# Nanobody design against the ribonuclease P protein component

The target, from Gammaproteobacteria: MPVKQAFSSEVRLLTADDFTQVFQNGCCKAGDNAFLLLARHNQLEQPRLGLVIAKKQLKRAVDRNRVKRIARESFRHQLQALAGVDVVVLCRSGAFGLDKAEIRHHMNRLFDKIVRLNNP

The starting nanobody, numbered sequentially along its chain: QVQLQESGGGLVQAGGSLRLSCAASGSISSIFLMGWYRQAPGKQRELLASIELEGGTNYADSVKDRFTISRDNAKNTVYLQINSLKPEDTAVYYCNSVRPGDDDRQYEYWGQGTQVTVSS

Backbone model:
Amino acid sequence: MPVKQAFSSEVRLLTADDFTQVFQNGCCKAGDNAFLLLARHNQLEQPRLGLVIAKKQLKRAVDRNRVKRIARESFRHQLQALAGVDVVVLCRSGAFGLDKAEIRHHMNRLFDKIVRLNNP
Amino acid sequence: QVQLQESGGGLVQAGGSLRLSCAASGSISSIFLMGWYRQAPGKQRELLASIELEGGTNYADSVKDRFTISRDNAKNTVYLQINSLKPEDTAVYYCNSVRPGDDDRQYEYWGQGTQVTVSS
Repeated sequence: MPVKQAFSSEVRLLTADDFTQVFQNGCCKAGDNAFLLLARHNQLEQPRLGLVIAKKQLKRAVDRNRVKRIARESFRHQLQALAGVDVVVLCRSGAFGLDKAEIRHHMNRLFDKIVRLNNP
Repeated sequence: QVQLQESGGGLVQAGGSLRLSCAASGSISSIFLMGWYRQAPGKQRELLASIELEGGTNYADSVKDRFTISRDNAKNTVYLQINSLKPEDTAVYYCNSVRPGDDDRQYEYWGQGTQVTVSS
């Protein structure tokens, strides 16, 4: 039985095609200068998260890992509200230099917006 | 299996301008980030500009006032307008693209490069 609080394969976008479906067949988006969230309805009971935190946007691995960890944390707190939705988080240049609290603020706000757009 | 082809390089006098083009072919539907790099003899390849899926851009400080990146999604082409060229801009200019792979891996593809030579 998978542990729902862990970031297991059941709640991750695993393949390039998974990402492509969100890019091509998205239903909604939320973004600011730091991050962009793209979403699509899936045919699953679970939500899924994909992370696109490119080196071009954040040069240091420690910074990329910090963003990834916080994004997963924010996603995990919204699992029920995001049921049936795939979300891709893209990092933008405005993420450079943000501390943990700032990243969390951006991420929580953007996930909340995706939830509202999918549950009007 | 993305192929990138740069064009538009050449010899130009200082103060001049060039427009570089990068045409992408192959499986391009999942490309989320494209960029331009340059490499002068004896130097490391440096990132100049990038453009993401929804049009957000980023520039290296050294070129932000002179270079402009743009994209034409219908033609799967990214452009770099390079103005007010200096002899120090002489380099091979490379196009780069990033697509998601399995899990949160990212694959980079590079063109063969186009030479820009700026005469004094």

All structures and changes in binding described here come from prediction, not measurement.

## Glu54Gly

What happens when the binder's Glu54, in CDR2, loses a side chain that forms a salt bridge with target Lys29 and rests against Leu36? The mutation is expected to hurt badly. No reliable binding pose emerges, probably because glycine supplies neither charge nor packing surface.

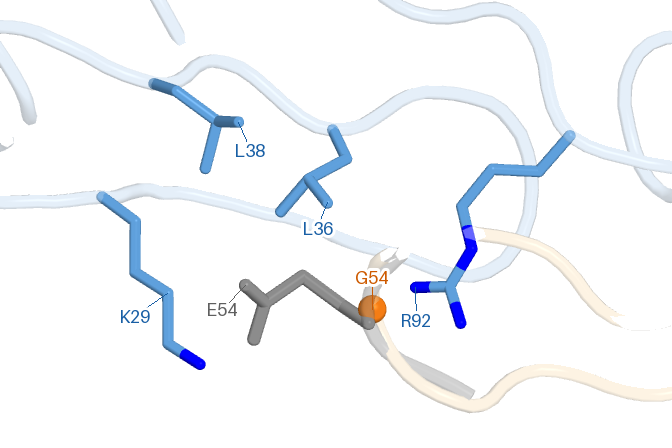
Glu54Gly near target Lys29, Leu36, Leu38 and Arg92, with the old side chain gray, the new one orange and target residues blue. Dashes in these pictures mark polar contacts in a single prediction; the text goes by what most predictions agree on, which may be fewer bonds.

## Gln106Val

Can valine replace CDR3's Gln106, which hydrogen-bonds to the backbone of target Ile53? This is expected to hurt greatly. The mutant has no convincing pose, perhaps because valine's side chain cannot form hydrogen bonds.

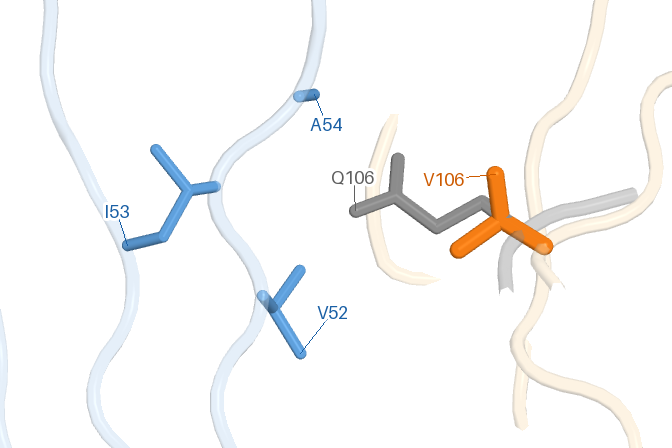
Gln106Val overlaid on the working design's pose, beside target Val52, Ile53 and Ala54.

## Ser29Gly

Ser29 in CDR1 only grazes target Thr20, Phe23 and Gln24, so what does glycine do there? It is expected to help, and this mutant becomes the working design. The same faint contacts remain, leaving the gain unexplained, though glycine may let the loop settle more comfortably.

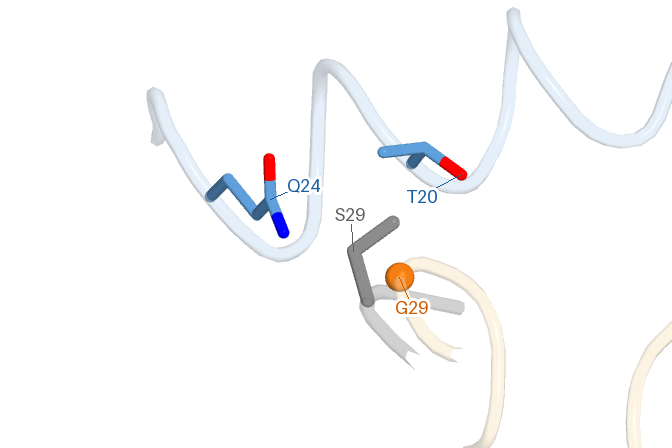
Ser29Gly beside target Thr20 and Gln24.

## Gln106Tyr

How does tyrosine compare with Gln106 and its bond to the target's Ile53 backbone? It is expected to hurt severely. The new residue lies against target Ala54 and hydrogen-bonds to the Lys55 backbone, contacts that do not account for the loss.

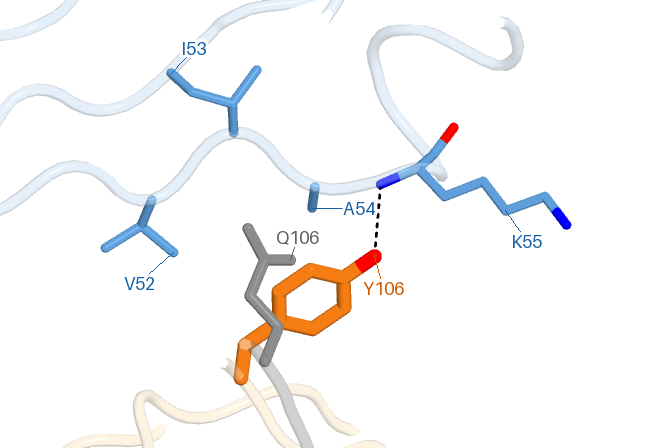
Gln106Tyr beside target Val52, Ile53, Ala54 and Lys55.

## Leu53Ala

Leu53 in CDR2 leans on target Phe23; can alanine take its place? Shortening it is expected to hurt considerably. No dependable pose is found, suggesting that one methyl group covers too little of this hydrophobic surface.

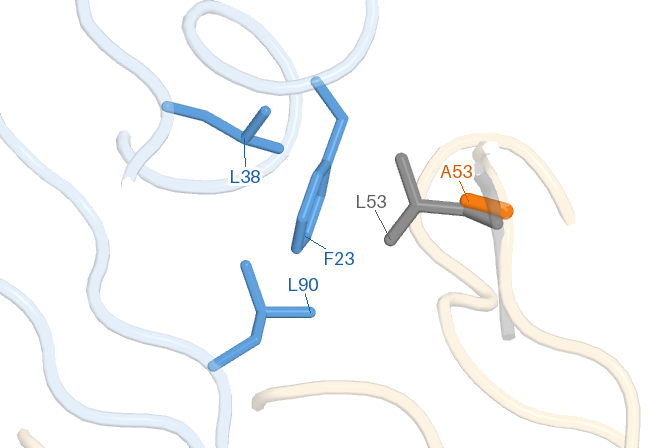
Leu53Ala near target Phe23, Leu38 and Leu90.

## Ser30Ala

What if CDR1's Ser30, now resting on target Phe23, becomes alanine? Little change is expected, so serine stays. Alanine just brushes target Ala16, Thr20 and Phe23, and the hydroxyl seems dispensable at this stage.

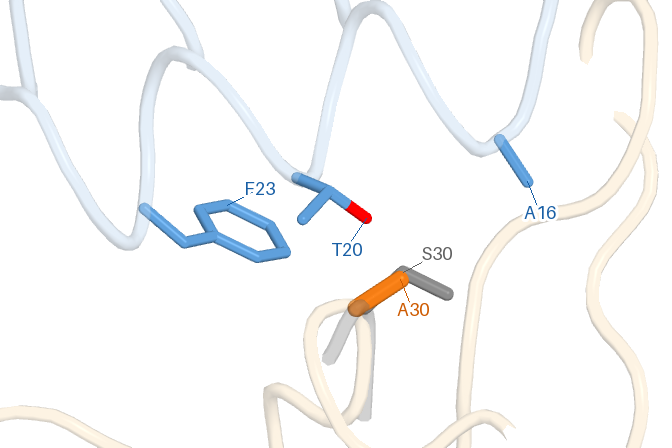
Ser30Ala beside target Ala16, Thr20 and Phe23.

## Gly29Ala, Leu53Glu and Asn58Phe

Gly29 skims target Thr20, Phe23 and Gln24, while in CDR2 Leu53 meets target Phe23 and Asn58 meets Ser93. How do alanine, glutamate and phenylalanine fare in their respective places? Together they are expected to hurt badly. The pose becomes uncertain. A charge against target Phe23 is a plausible cause, but no mutation is tested alone.

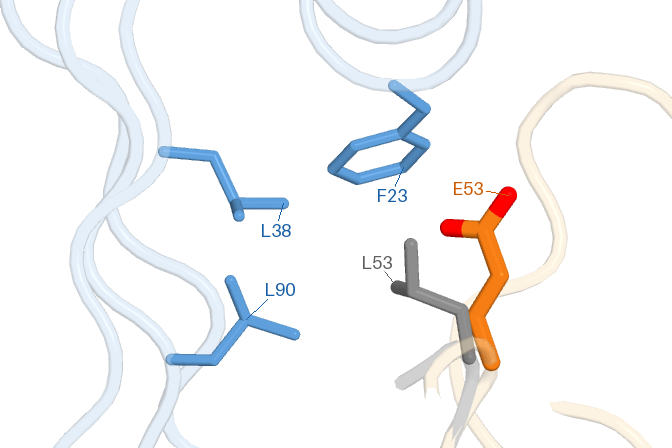
Leu53Glu overlaid on the working design's pose, near target Phe23, Leu38 and Leu90.

## Ser30Met, Gly35Phe and Asp102Asn

What follows from putting methionine at Ser30, phenylalanine at CDR1's Gly35 and asparagine at CDR3's Asp102? Ser30 rests on target Phe23, Gly35 grazes Lys56, and Asp102 grazes Leu14 and Thr15. The combination is expected to hurt greatly. It yields no trustworthy pose; added bulk may crowd CDR1, although the three effects cannot be separated.

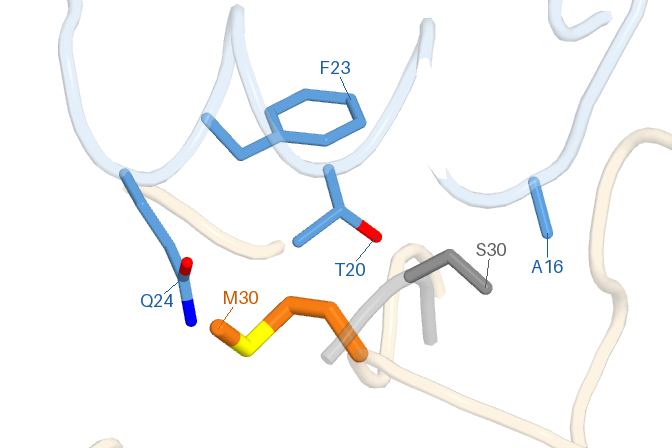
Ser30Met near target Ala16, Thr20, Phe23 and Gln24.

## Pro100Ala

How does alanine serve in place of CDR3's Pro100, which sits against target Phe19 and Val52? It is expected to help and joins the working design. Alanine keeps the Phe19 contact, and binder Asp102 now touches target Thr15 and bonds to the Ala16 backbone. Some contacts disappear, including binder Asp104's salt bridge to target Arg72. Removing proline's ring may free the loop to fit better overall.

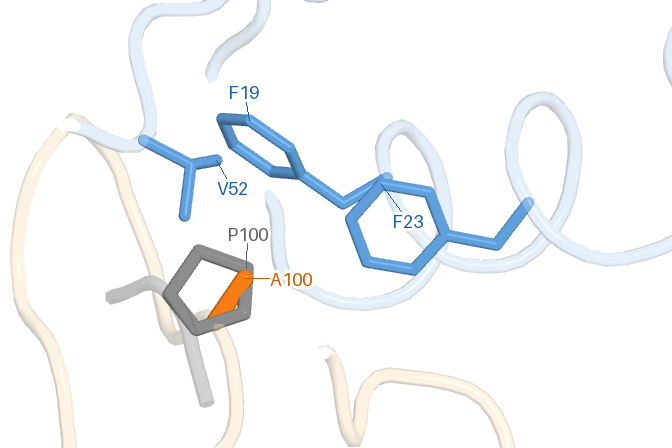
Pro100Ala beside target Phe19, Phe23 and Val52.

## Asp102Gly

With Asp102 engaging target Thr15 and Ala16, what does changing it to glycine do? This is expected to help, and it is carried forward. Gly102 lightly touches target residues 13 to 16 and Phe19, while binder Asp103 gains packing on target Arg12 but loses a backbone bond to Leu14. Flexibility or a closer approach may outweigh the lost contacts.

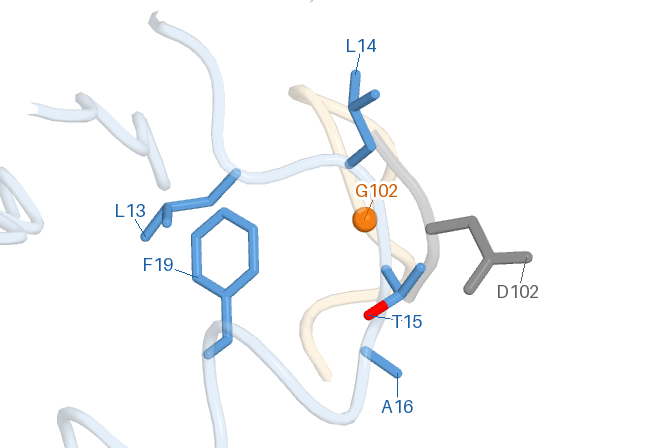
Asp102Gly beside target Leu13, Leu14, Thr15, Ala16 and Phe19.

## Leu53Val, Asp104Glu and Gln106Tyr

Leu53 contacts target Phe23, CDR3's Asp104 again pairs with Lys68 and Arg72, and Gln106 bonds to the Ile53 backbone. What if they become valine, glutamate and tyrosine? The trio is expected to help, and all three enter the working design.

Val53 preserves the hydrophobic contact. The longer Glu104 keeps both salt bridges and adds packing against target Leu51 and Lys68. Tyr106 covers target Val52 and Ala54 and bonds to the Lys55 backbone. No single mutation can take the credit, but tyrosine was costly alone in an earlier design, so its effect seems to depend on its surroundings.

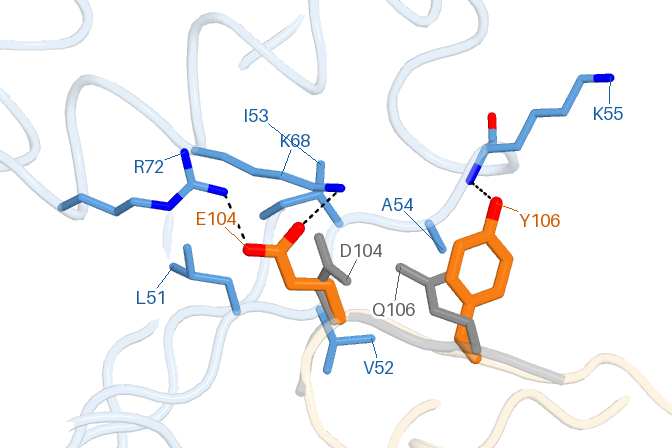
Asp104Glu and Gln106Tyr among target Leu51, Val52, Ile53, Ala54, Lys55, Lys68 and Arg72.

## Glu52Tyr

CDR2's Glu52 lies along target Arg92 and forms a salt bridge with it; what would tyrosine offer? It is expected neither to help nor to hurt, so glutamate remains. Tyrosine contacts target Leu36 and Arg92 and hydrogen-bonds to Gln57 and the Cys91 backbone. These gains may offset losing both that salt bridge and the one from binder Glu54 to target Lys29.

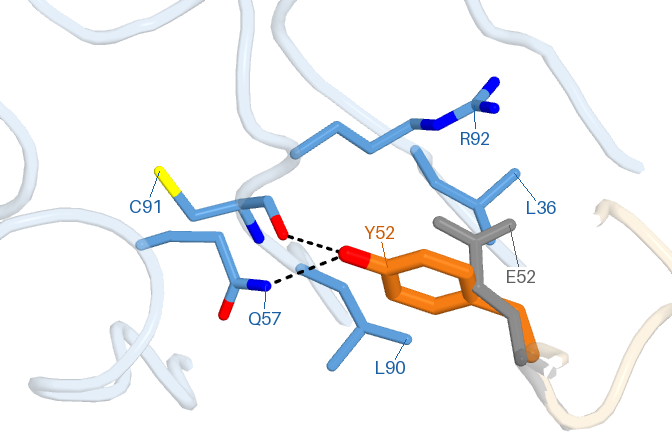
Glu52Tyr beside target Leu36, Gln57, Leu90, Cys91 and Arg92.

## Tyr106Asp

Can aspartate stand in for Tyr106 against target Val52, Ala54 and the Lys55 backbone? Binding is expected to stay about level, and the working design keeps tyrosine. Aspartate still contacts Ala54 and bonds to Lys55, and a new salt bridge to that lysine probably compensates for reduced packing.

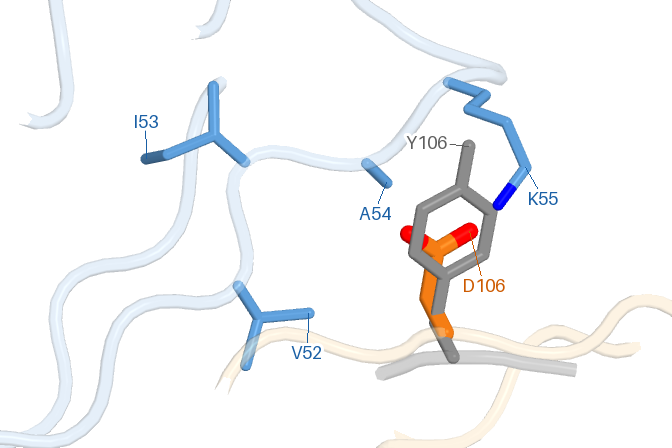
Tyr106Asp beside target Val52, Ile53, Ala54 and Lys55.

## Ser30Met, Arg99Lys and Glu108Ser

Ser30 now touches target Ala16 and bonds through its backbone to Thr20. In CDR3, Arg99 grazes target Ala16 and Glu108 forms a salt bridge with Lys56. What do methionine, lysine and serine at these positions do? They are expected to hurt severely. The binder shifts: Met30 meets target Lys56, Lys99 has no lasting contact, and Ser108 brushes Ala16. Bulk at 30 or lost charge at 108 could contribute.

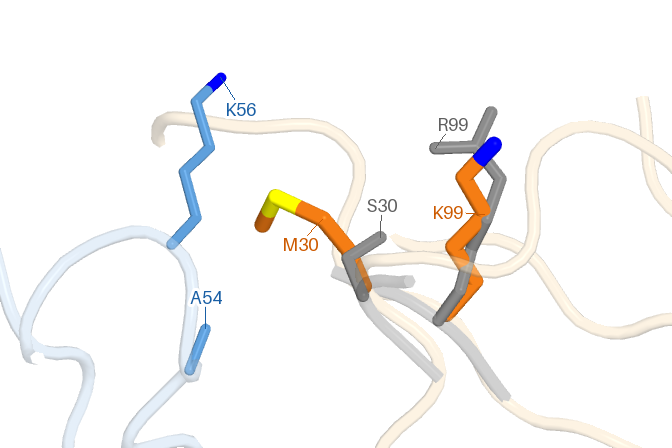
Ser30Met and Arg99Lys near target Ala54 and Lys56, with the working design overlaid on the mutant's pose.

## Arg105Lys, Tyr106Arg and Glu108Leu

How does CDR3 respond to lysine at Arg105, arginine at Tyr106 and leucine at Glu108? Arg105 skims target Leu14, Tyr106 engages Val52, Ala54 and Lys55, and Glu108 pairs with Lys56. This set is expected to hurt badly. The binder docks differently, with Leu108 on target Thr20 and Gln24 and no persistent contact from Lys105 or Arg106. Making the loop more positive near two target lysines is a likely cause, though the mutations are not separated.

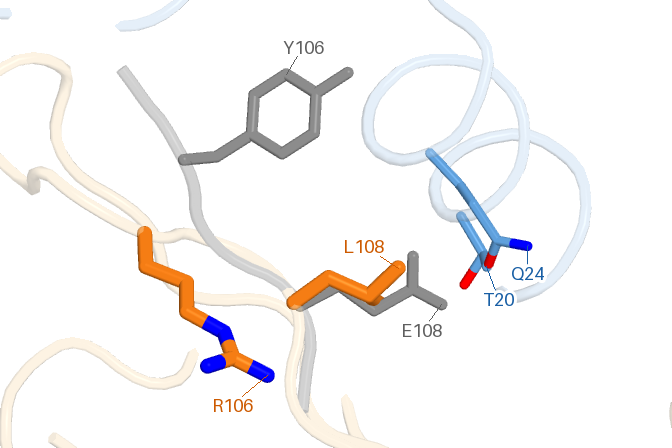
Glu108Leu and Tyr106Arg, with target Thr20 and Gln24 drawn and the working design overlaid on the mutant's pose.

## Gly29His, Phe32His and Gly102Ser

Gly29's backbone bonds to target Thr20, CDR1's Phe32 nestles among target Phe23, Val52, Ala54 and Leu90, and Gly102 skims residues 13 to 16 and Phe19. What if the first two become histidine and the third serine? The mutant is expected to suffer greatly, with no credible pose. Polar histidine may suit Phe32's hydrophobic surroundings poorly, but any of the three could contribute.

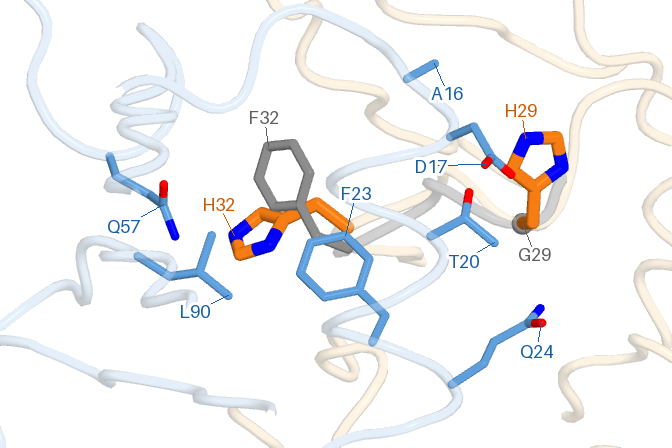
Phe32His and Gly29His overlaid on the working design's pose, near target Ala16, Asp17, Thr20, Phe23, Gln24, Gln57 and Leu90.

## Gly102Ser

What does serine alone do at Gly102, beside target residues 13 to 16 and Phe19? It is expected to hurt, though less than the triple mutation, so glycine stays. Serine grazes only Leu14, Thr15 and Ala16. Binder Asp103 loses its backbone bond to target Leu13 and its packing on Leu14, and Ser30 leaves Ala16. Even a small side chain seems to disturb the loop's fit.

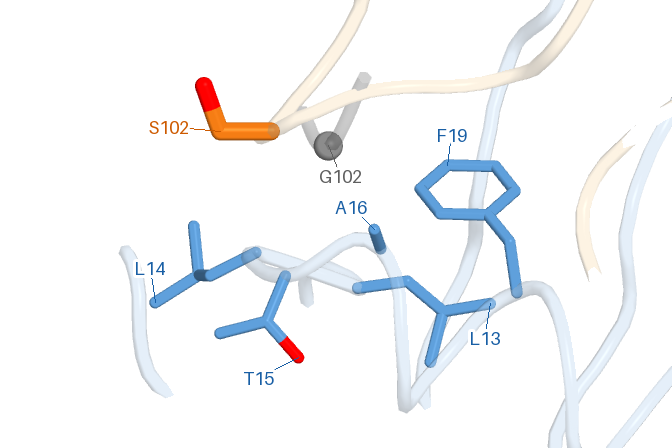
Gly102Ser beside target Leu13, Leu14, Thr15, Ala16 and Phe19.

## The resulting design

The best design overall carries Ser29Gly, Leu53Val, Pro100Ala, Asp102Gly, Asp104Glu and Gln106Tyr. Its interface is modelled with confidence, and it is predicted to bind far better than the starting nanobody.

Its sequence: QVQLQESGGGLVQAGGSLRLSCAASGSIGSIFLMGWYRQAPGKQRELLASIEVEGGTNYADSVKDRFTISRDNAKNTVYLQINSLKPEDTAVYYCNSVRAGGDERYYEYWGQGTQVTVSS

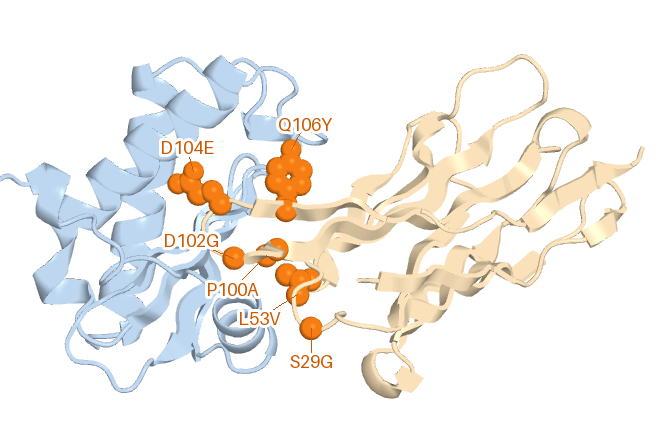
The whole final complex, with the target pale blue, the binder pale orange and side chains that differ from the start as orange spheres.

## What this target wants

The predictions favor a hydrophobic center surrounded by acidic side chains. In the center, binder Phe32 covers target Phe23, Val52, Ala54 and Leu90, valine or leucine at 53 meets Phe23, and Ala100 meets Phe19. Around it, binder Glu54 pairs with target Lys29 and Arg92, Glu52 with Arg92, Asp103 with Arg12, Glu104 with Lys68 and Arg72, and Glu108 with Lys56.

The models also prefer glycine at binder positions 29 and 102 and accept serine or alanine at 30. Position 52 takes glutamate or tyrosine, and 106 takes tyrosine or aspartate in the final setting.

They argue against glycine at 54, alanine at 53, serine at 102 and, in earlier settings, valine or a lone change to tyrosine at 106. Bulk at 30, histidine at 32, charge at 53, arginine at 106 and removal of the acid at 108 also look risky, though each was tested only alongside other mutations.